An exposed β-strand poses a mixed chemical problem for a binder. Its backbone offers hydrogen bonds to a partner strand, while its side chains alternate between two faces that can differ sharply in character. The site on this bacterial acyl-CoA thioester hydrolase is such a strand, with valines and a phenylalanine on one face, next to a helix, and serine and glutamates on the other. The binder is a nanobody. All structures and binding effects described here are computed, and none is measured.

Target sequence: MSRLHEVSVEFEVPFHDVDILHIVWHGHYYKYMEYGRTALMRSRGLDVPDLQRLGYASLLVDSHCRYTYPLRYADRVRVDAWFVSVTPRLVVAYRIRNLNQDRCSARGQTILVTTDQEGRLLPETPDALLKYLV

Starting nanobody: EVQLVESGGGLVQPGRSLTLSCAASGFNIIDYRMGWYRQAPGKQRELVAAIDNLGTEYADSVKGRFTISRDNAKNSIYLQMNSLRPEDTALYYCAAIRAIGSILIYYWGQGTQVTVSS

Co-folded model of the target and the binder:
Amino acid sequence: MSRLHEVSVEFEVPFHDVDILHIVWHGHYYKYMEYGRTALMRSRGLDVPDLQRLGYASLLVDSHCRYTYPLRYADRVRVDAWFVSVTPRLVVAYRIRNLNQDRCSARGQTILVTTDQEGRLLPETPDALLKYLV
Amino acid sequence: EVQLVESGGGLVQPGRSLTLSCAASGFNIIDYRMGWYRQAPGKQRELVAAIDNLGTEYADSVKGRFTISRDNAKNSIYLQMNSLRPEDTALYYCAAIRAIGSILIYYWGQGTQVTVSS
């Protein structure tokens, strides 16, 4: 399946992400997904400052992560991020891979809604943003 | 906006040659490590060739047959593929790679299909 505007980010698991079980604590996977989402949005010219200049913001309203293989200290991690859909909401999917063991560590998805500058939820992605996303 | 557009894929007979092109926009390729990756069905995306200011890198399976080059004036990279084999059949992706701090970021094109068969 084609992945819309896919980007990948790669980094090493830092010491402070590892818990007493010697693996990355599950909550940090959301931080890893954010690394991918930031790169994805930036690649479209829709980083936070760009959205603000256009009069909008994105608000996370749903997130999930399914864990299938651990990440350990100093493992190389790759996060792939892509759009599943861009209207009426931004749906971003993620794959997190342990590069040292060549295994998929997690999969996830986040859903973001567009708001105006007053924080009001918009019912769909504005046309002004869609031209950056398609 | 970072954009990579591949072209030049197609169906070719074994032993023939093909040239892939990747036009980049939204950034200067001289500031990035540029590369060609490929993905066959059921397999992971793998490096084919890469080029940066330090030189070139090739996968062992393509050394001597494939050549990566770049044209800074056209903001483009190319992959010359000679002596093509059926196992070279894959979707070929252009990649732009940049380090920001400790994070390595890959930008991908949409891919161009190369099929090598009789």

Numbering is sequential along each chain and follows no antibody scheme. In the starting design, CDR3 runs alongside the target strand, with binder Leu104 and Tyr106 making backbone hydrogen bonds to target Glu10 and Ser8. In the binder's framework, Glu1 and Arg45 form salt bridges with target Arg44 and Glu6. Each mutant is compared with the baseline, the best design so far, which is initially this starting nanobody.

Ser102→Arg changes a CDR3 residue that only grazes target Glu10 and Phe11. Predicted binding is essentially unchanged, and the mutation is not kept. The arginine also reaches toward target Glu12 and Pro14, but all its contacts are glancing, probably too light to matter.

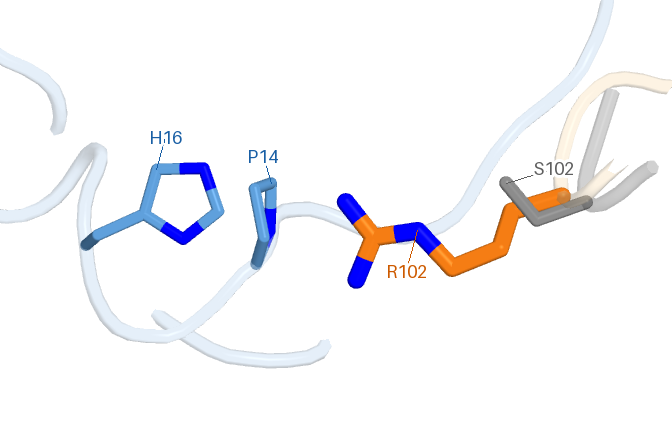
Ser102→Arg near target Pro14 and His16, with the old side chain in gray, the new one in orange and target residues in blue. Only one of the repeated predictions is pictured each time, with dashes for its possible hydrogen bonds; the discussion ignores those that don't recur across predictions.

Tyr106→Arg replaces a CDR3 ring that lies against target Ser8 and Glu10 and hydrogen-bonds to the latter. The mutant is expected to be a much weaker binder. It cannot be placed reliably on the target, which suggests that a positive charge near the glutamate is no substitute for the tyrosine's fit.

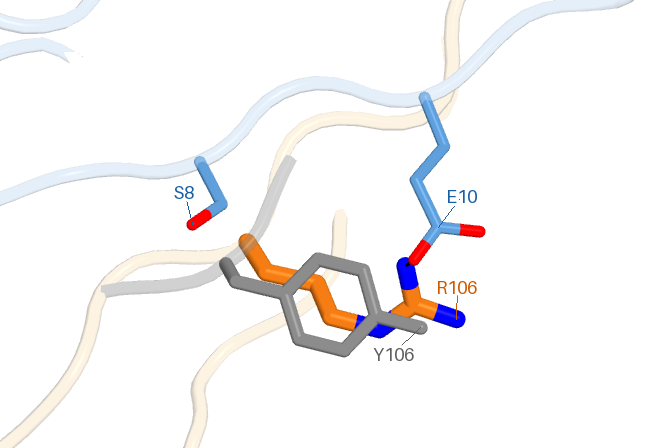
Tyr106→Arg with target Ser8 and Glu10.

Ile105→Asp + Tyr106→Ile alters neighbors on opposite faces of CDR3, one resting on target Val9 and the other on Ser8 and Glu10. Predicted binding is greatly reduced, and no dependable bound structure emerges. A carboxylate beside valine and the loss of the ring could each be costly, but their effects are not separated here.

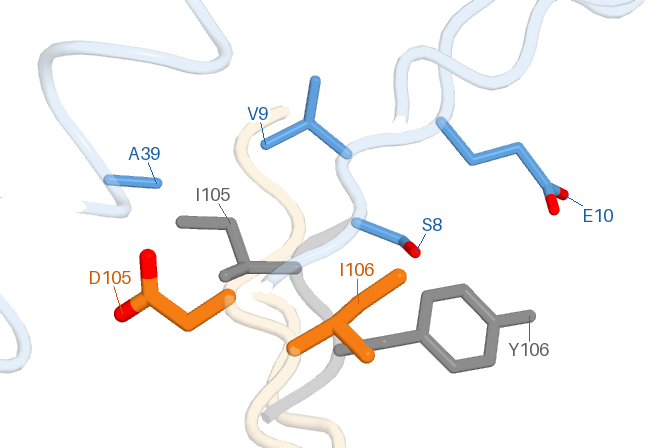
Ile105→Asp + Tyr106→Ile overlaid on the baseline pose, with target Ser8, Val9, Glu10 and Ala39.

In Ile103→Tyr + Tyr106→Gly, a ring replaces the isoleucine touching target Val9 and Tyr35, and the side chain covering target Ser8 and Glu10 is removed. The pair is expected to hurt badly. The binder's placement becomes uncertain, possibly because glycine both gives up packing and loosens the strand, although the new tyrosine may share the blame.

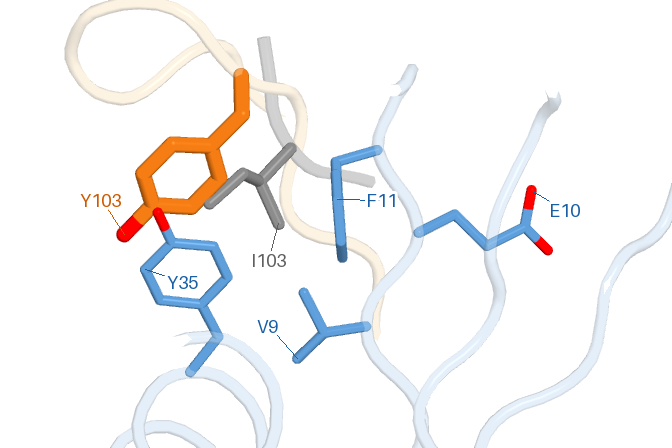
Ile103→Tyr among target Val9, Glu10, Phe11 and Tyr35.

Ile103→Arg puts a charged side chain at that same contact with target Val9 and Tyr35. Predicted binding is sharply reduced, with no well-defined complex. The likely reason is that a guanidinium group is costly to strip of water against a largely nonpolar patch.

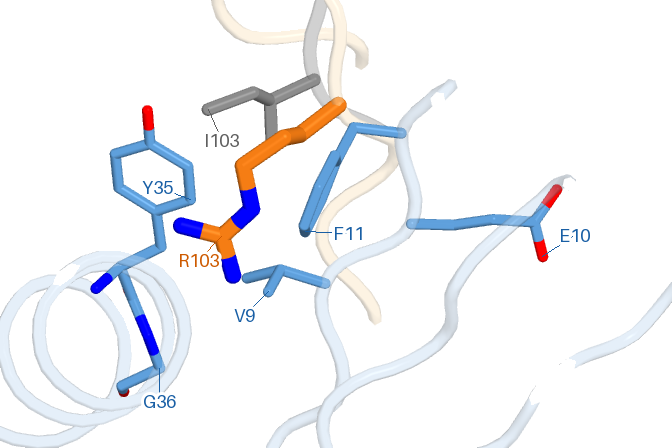
Ile103→Arg overlaid on the baseline pose, near target Val9, Phe11, Tyr35 and Gly36.

Ile103→Phe exchanges the branched side chain on target Val9 and Tyr35 for an aromatic one. This mutant is expected to be a much stronger binder and becomes the baseline. The ring keeps both contacts and adds target Phe11, so it probably covers the nonpolar patch between strand and helix more fully. Elsewhere, binder Val2 gains a backbone hydrogen bond to target Arg44.

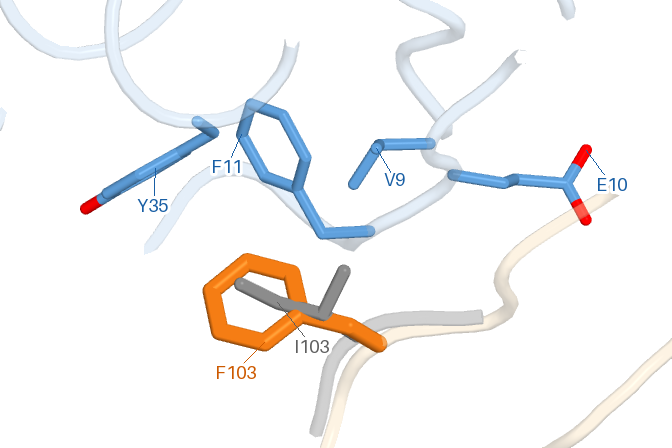
Ile103→Phe with target Val9, Glu10, Phe11 and Tyr35.

Phe103→Tyr + Ile105→Leu adds a hydroxyl to the ring on target Val9, Phe11 and Tyr35, and reshapes the other side chain on Val9. Predicted binding is reduced. Binder Tyr103 retains the ring's partners, whereas Leu105 only brushes target Ser8, Val9 and Ala39. Looser packing at 105 is a plausible cause, as is a polar hydroxyl in nonpolar surroundings.

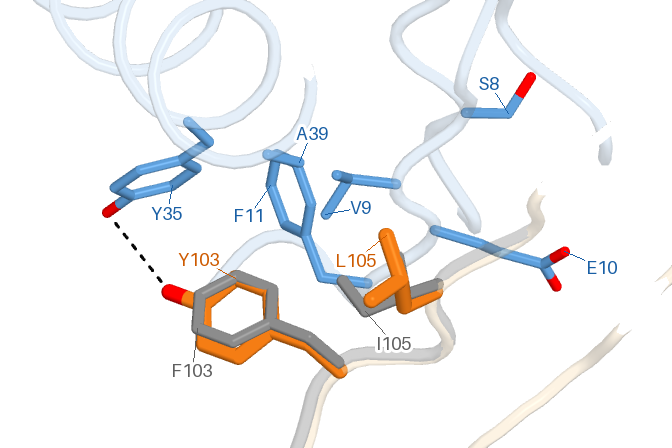
Phe103→Tyr + Ile105→Leu with target Ser8, Val9, Phe11, Tyr35 and Ala39.

Ser102→Arg + Phe103→Arg replaces both the serine skimming target Glu10 and Phe11 and the ring on the nonpolar patch. The result is expected to be a far weaker binder, and it finds no reliable position on the target. Since arginine alone was neutral at 102 and very damaging at 103 in the starting design, position 103 is the likelier cause.

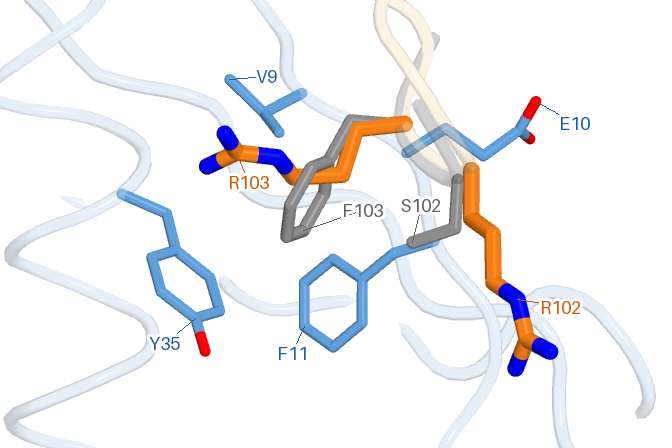
Ser102→Arg + Phe103→Arg overlaid on the baseline pose, with target Val9, Glu10, Phe11 and Tyr35.

Asn28→Ala + Tyr106→Trp changes a CDR1 residue with no lasting target contact and enlarges the ring on target Ser8 and Glu10. Together they are expected to hurt. The tryptophan keeps the backbone bond and packing with Ser8 but loses the packing and hydrogen bond with Glu10. That loss may explain the result, though the alanine is not tested alone.

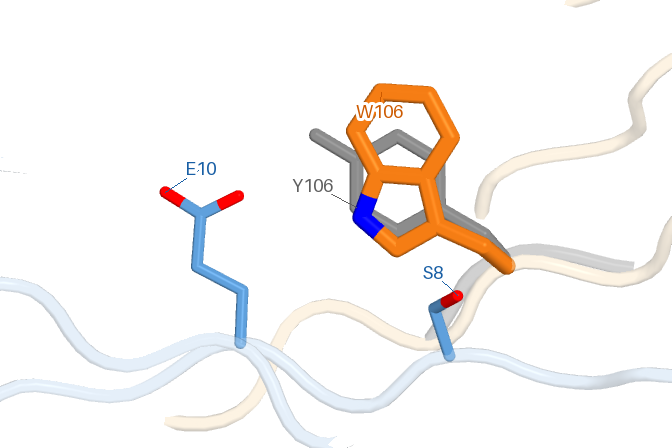
Tyr106→Trp beside target Ser8 and Glu10.

Asn28→Lys + Phe103→Leu varies the same CDR1 position along with the ring on target Val9, Phe11 and Tyr35. Predicted binding is about the same, so the baseline stands. Leucine reaches the same partners, binder Ile105 gains packing against target Ala39, and the lysine makes no persistent contact. Covering the patch with hydrocarbon seems to matter more than aromaticity.

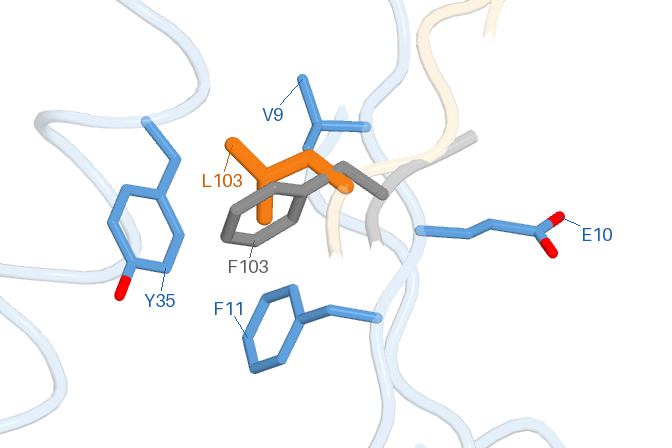
Phe103→Leu with target Val9, Glu10, Phe11 and Tyr35.

Leu104→Ile moves the branch point of a residue that leans on target Glu10 and pairs with its backbone. Predicted binding is improved, and the mutation is carried forward. The contacts are the same and do not explain the gain. One possibility is that β-branched isoleucine favors the extended backbone needed for strand pairing.

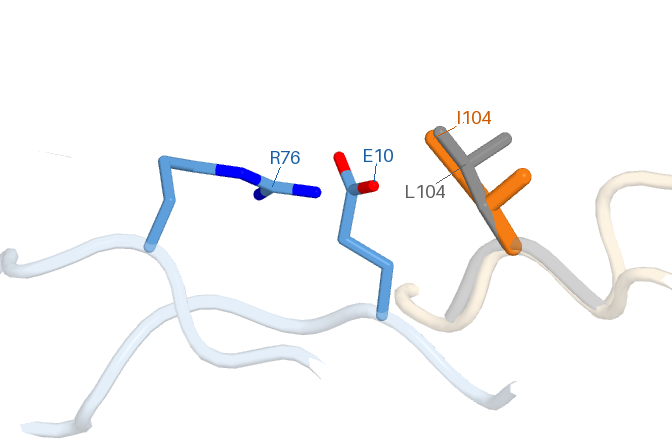
Leu104→Ile near target Glu10 and Arg76.

Tyr106→Ser keeps a hydroxyl but removes the ring lying across target Ser8 and Glu10. This mutant is expected to be a weaker binder. Only the backbone bond to Ser8 survives at this position, presumably because serine is too short to do the ring's work. Binder Gln110 gains a hydrogen bond to the backbone of target Arg3, while binder Gln44 stops packing against target Arg97.

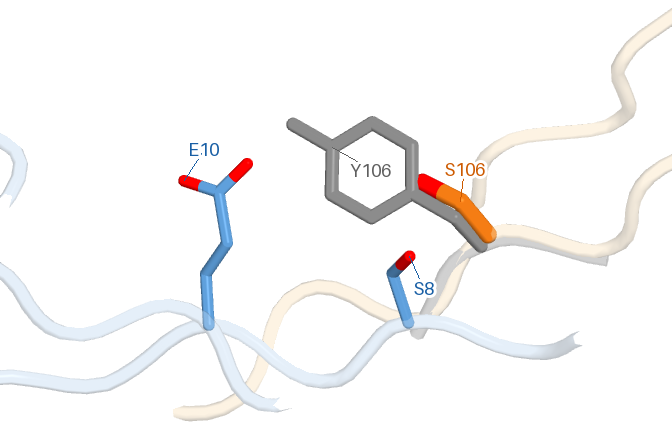
Tyr106→Ser with target Ser8 and Glu10.

Ser102→Asn puts an amide where serine lightly touches target Glu10 and Phe11. It is expected to make little difference and is not kept. The asparagine's contacts are just as faint, and relief of a like-charge approach between binder Arg45 and target Arg3 brings no evident benefit.

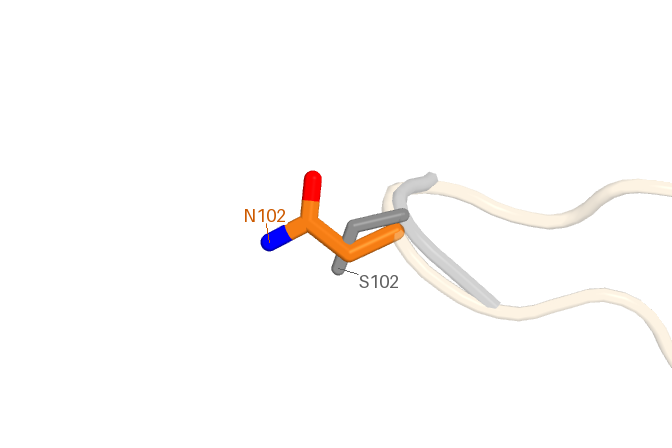
Ser102→Asn, with no target residue close enough to be drawn.

Tyr106→Lys offers an amine in place of the ring that contacts target Ser8 and hydrogen-bonds to Glu10. Predicted binding is reduced. Lysine keeps the backbone bond and forms a salt bridge with Glu10, but the ring's packing is gone. Binder Ile104 also loses its packing on Glu10, and binder Gln44 its hydrogen bond to target Arg97. An exposed ion pair apparently does not repay these losses.

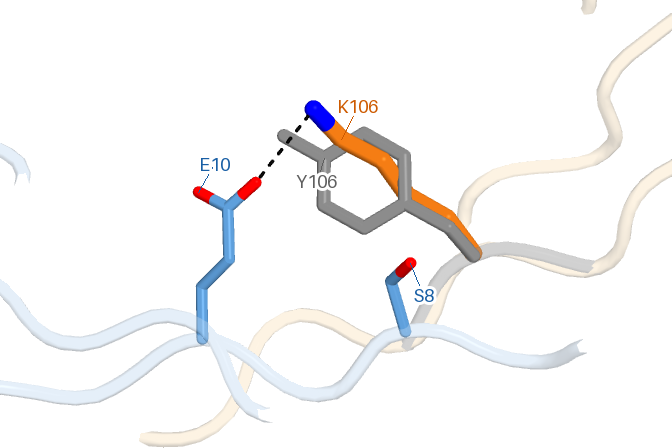
Tyr106→Lys beside target Ser8 and Glu10.

Tyr107→His shrinks the CDR3 ring that sits against target Val7 and Ser43. Predicted binding is roughly unchanged, and tyrosine stays. Histidine holds on to Ser43 but not Val7, while binder Gln110 gains hydrogen bonds to target Ser2 and the Arg3 backbone. These changes may offset each other.

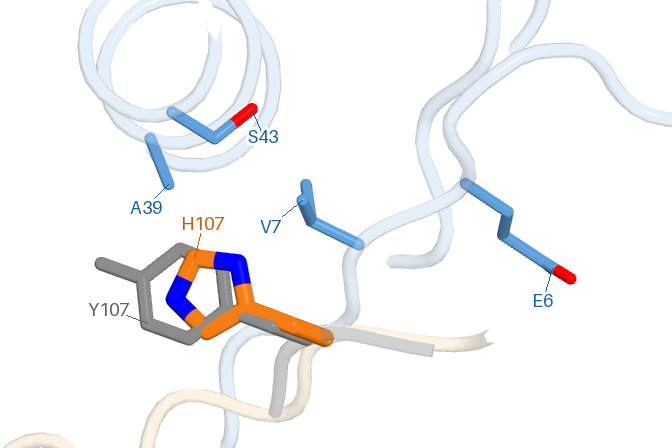
Tyr107→His among target Glu6, Val7, Ala39 and Ser43.

Ser102→Gly + Tyr106→Met removes the side chain grazing target Glu10 and Phe11 and swaps the ring on Ser8 and Glu10 for a flexible thioether. The combination is expected to hurt greatly. Methionine preserves the backbone bond and the packing but lacks the hydrogen bond to Glu10, and binder Ile104 no longer packs there. The missing hydroxyl and a loop loosened by glycine could both contribute.

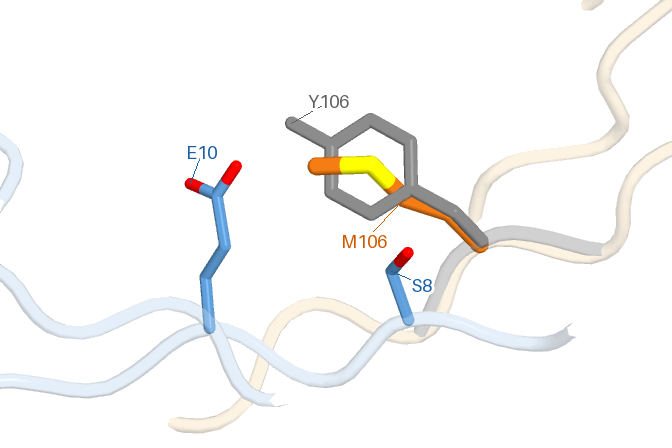
Tyr106→Met with target Ser8 and Glu10.

Ile105→Leu + Tyr106→Pro changes the residue on target Val9 and the one that pairs with the Ser8 backbone and contacts Glu10. A much weaker binder is expected, and its bound position is unresolved. Proline has no amide hydrogen and probably disrupts strand pairing, besides removing the aromatic ring. The leucine's share is unknown.

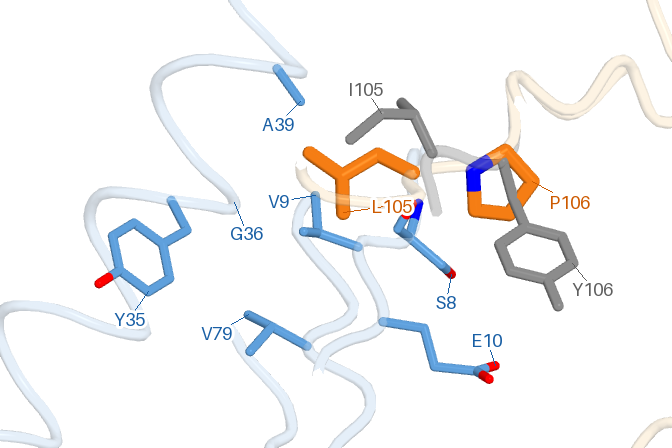
Ile105→Leu + Tyr106→Pro overlaid on the baseline pose, with target Ser8, Val9, Glu10, Tyr35 and Ala39.

Arg98→Lys + Ser102→Arg alters a CDR3 residue with no stable target contact and the serine that skims target Glu10 and Phe11. The pair is expected to help and joins the baseline. Binder Arg102 now hydrogen-bonds to target Tyr35, while Lys98 makes no lasting contact. Binder Ile104 loses its packing on target Glu10, and binder Trp108 a backbone bond to target Glu6. The new hydrogen bond may outweigh these losses, but Ser102→Arg alone was neutral in the starting design, so the gain could depend on Lys98 or on the intervening changes at 103 and 104.

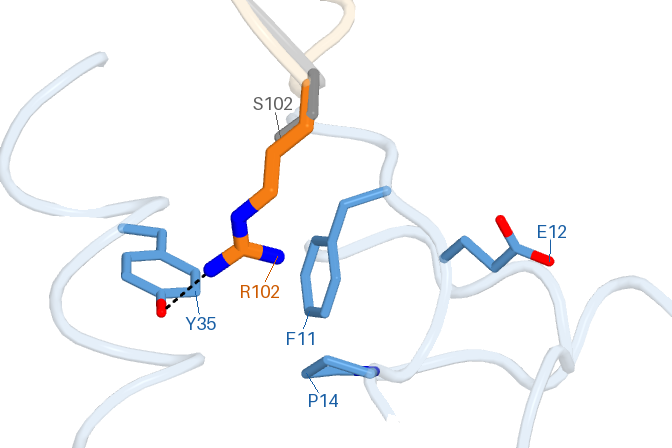
Ser102→Arg with target Phe11, Glu12, Pro14 and Tyr35.

The best design overall carries Arg98→Lys + Ser102→Arg + Ile103→Phe + Leu104→Ile. It is expected to be a much stronger binder than the starting nanobody, and its interface is modelled with confidence.

Final nanobody: EVQLVESGGGLVQPGRSLTLSCAASGFNIIDYRMGWYRQAPGKQRELVAAIDNLGTEYADSVKGRFTISRDNAKNSIYLQMNSLRPEDTALYYCAAIKAIGRFIIYYWGQGTQVTVSS

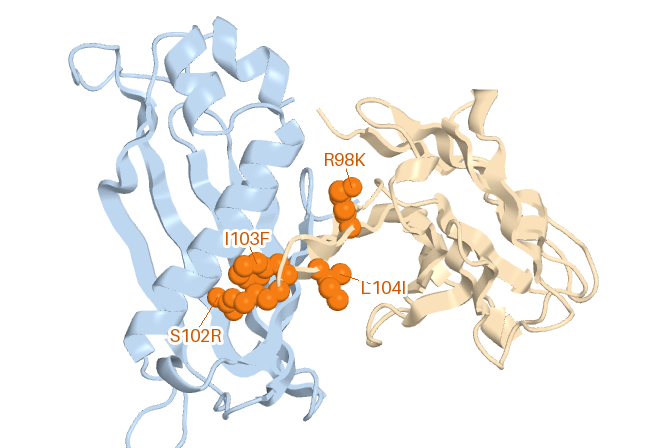
The final complex, with the target in pale blue, the binder in pale orange and side chains that differ from the start as orange spheres.

Against this target, the predictions favor a CDR3 that pairs with the target strand through the backbone of binder positions 104 and 106, with isoleucine preferred to leucine at 104. On the nonpolar face, they favor a hydrophobic side chain at 103 that reaches target Phe11 as well as Val9 and Tyr35. Phenylalanine does so, and leucine appears comparable. Isoleucine is the safest choice at 105, although its alternatives appear only in double mutants.

On the polar face, the predictions favor tyrosine at 106, which combines packing on target Ser8 and Glu10 with a hydrogen bond to the glutamate. Binder positions 102 and 107 are more tolerant, and Arg102 is favored in the company of Lys98. Framework residues Glu1, Val2, Gln44, Arg45 and Trp108 complete the modelled interface but are untested. The changes to avoid are charge on the nonpolar face and any of the tested replacements of Tyr106, including positive residues that seem to complement target Glu10.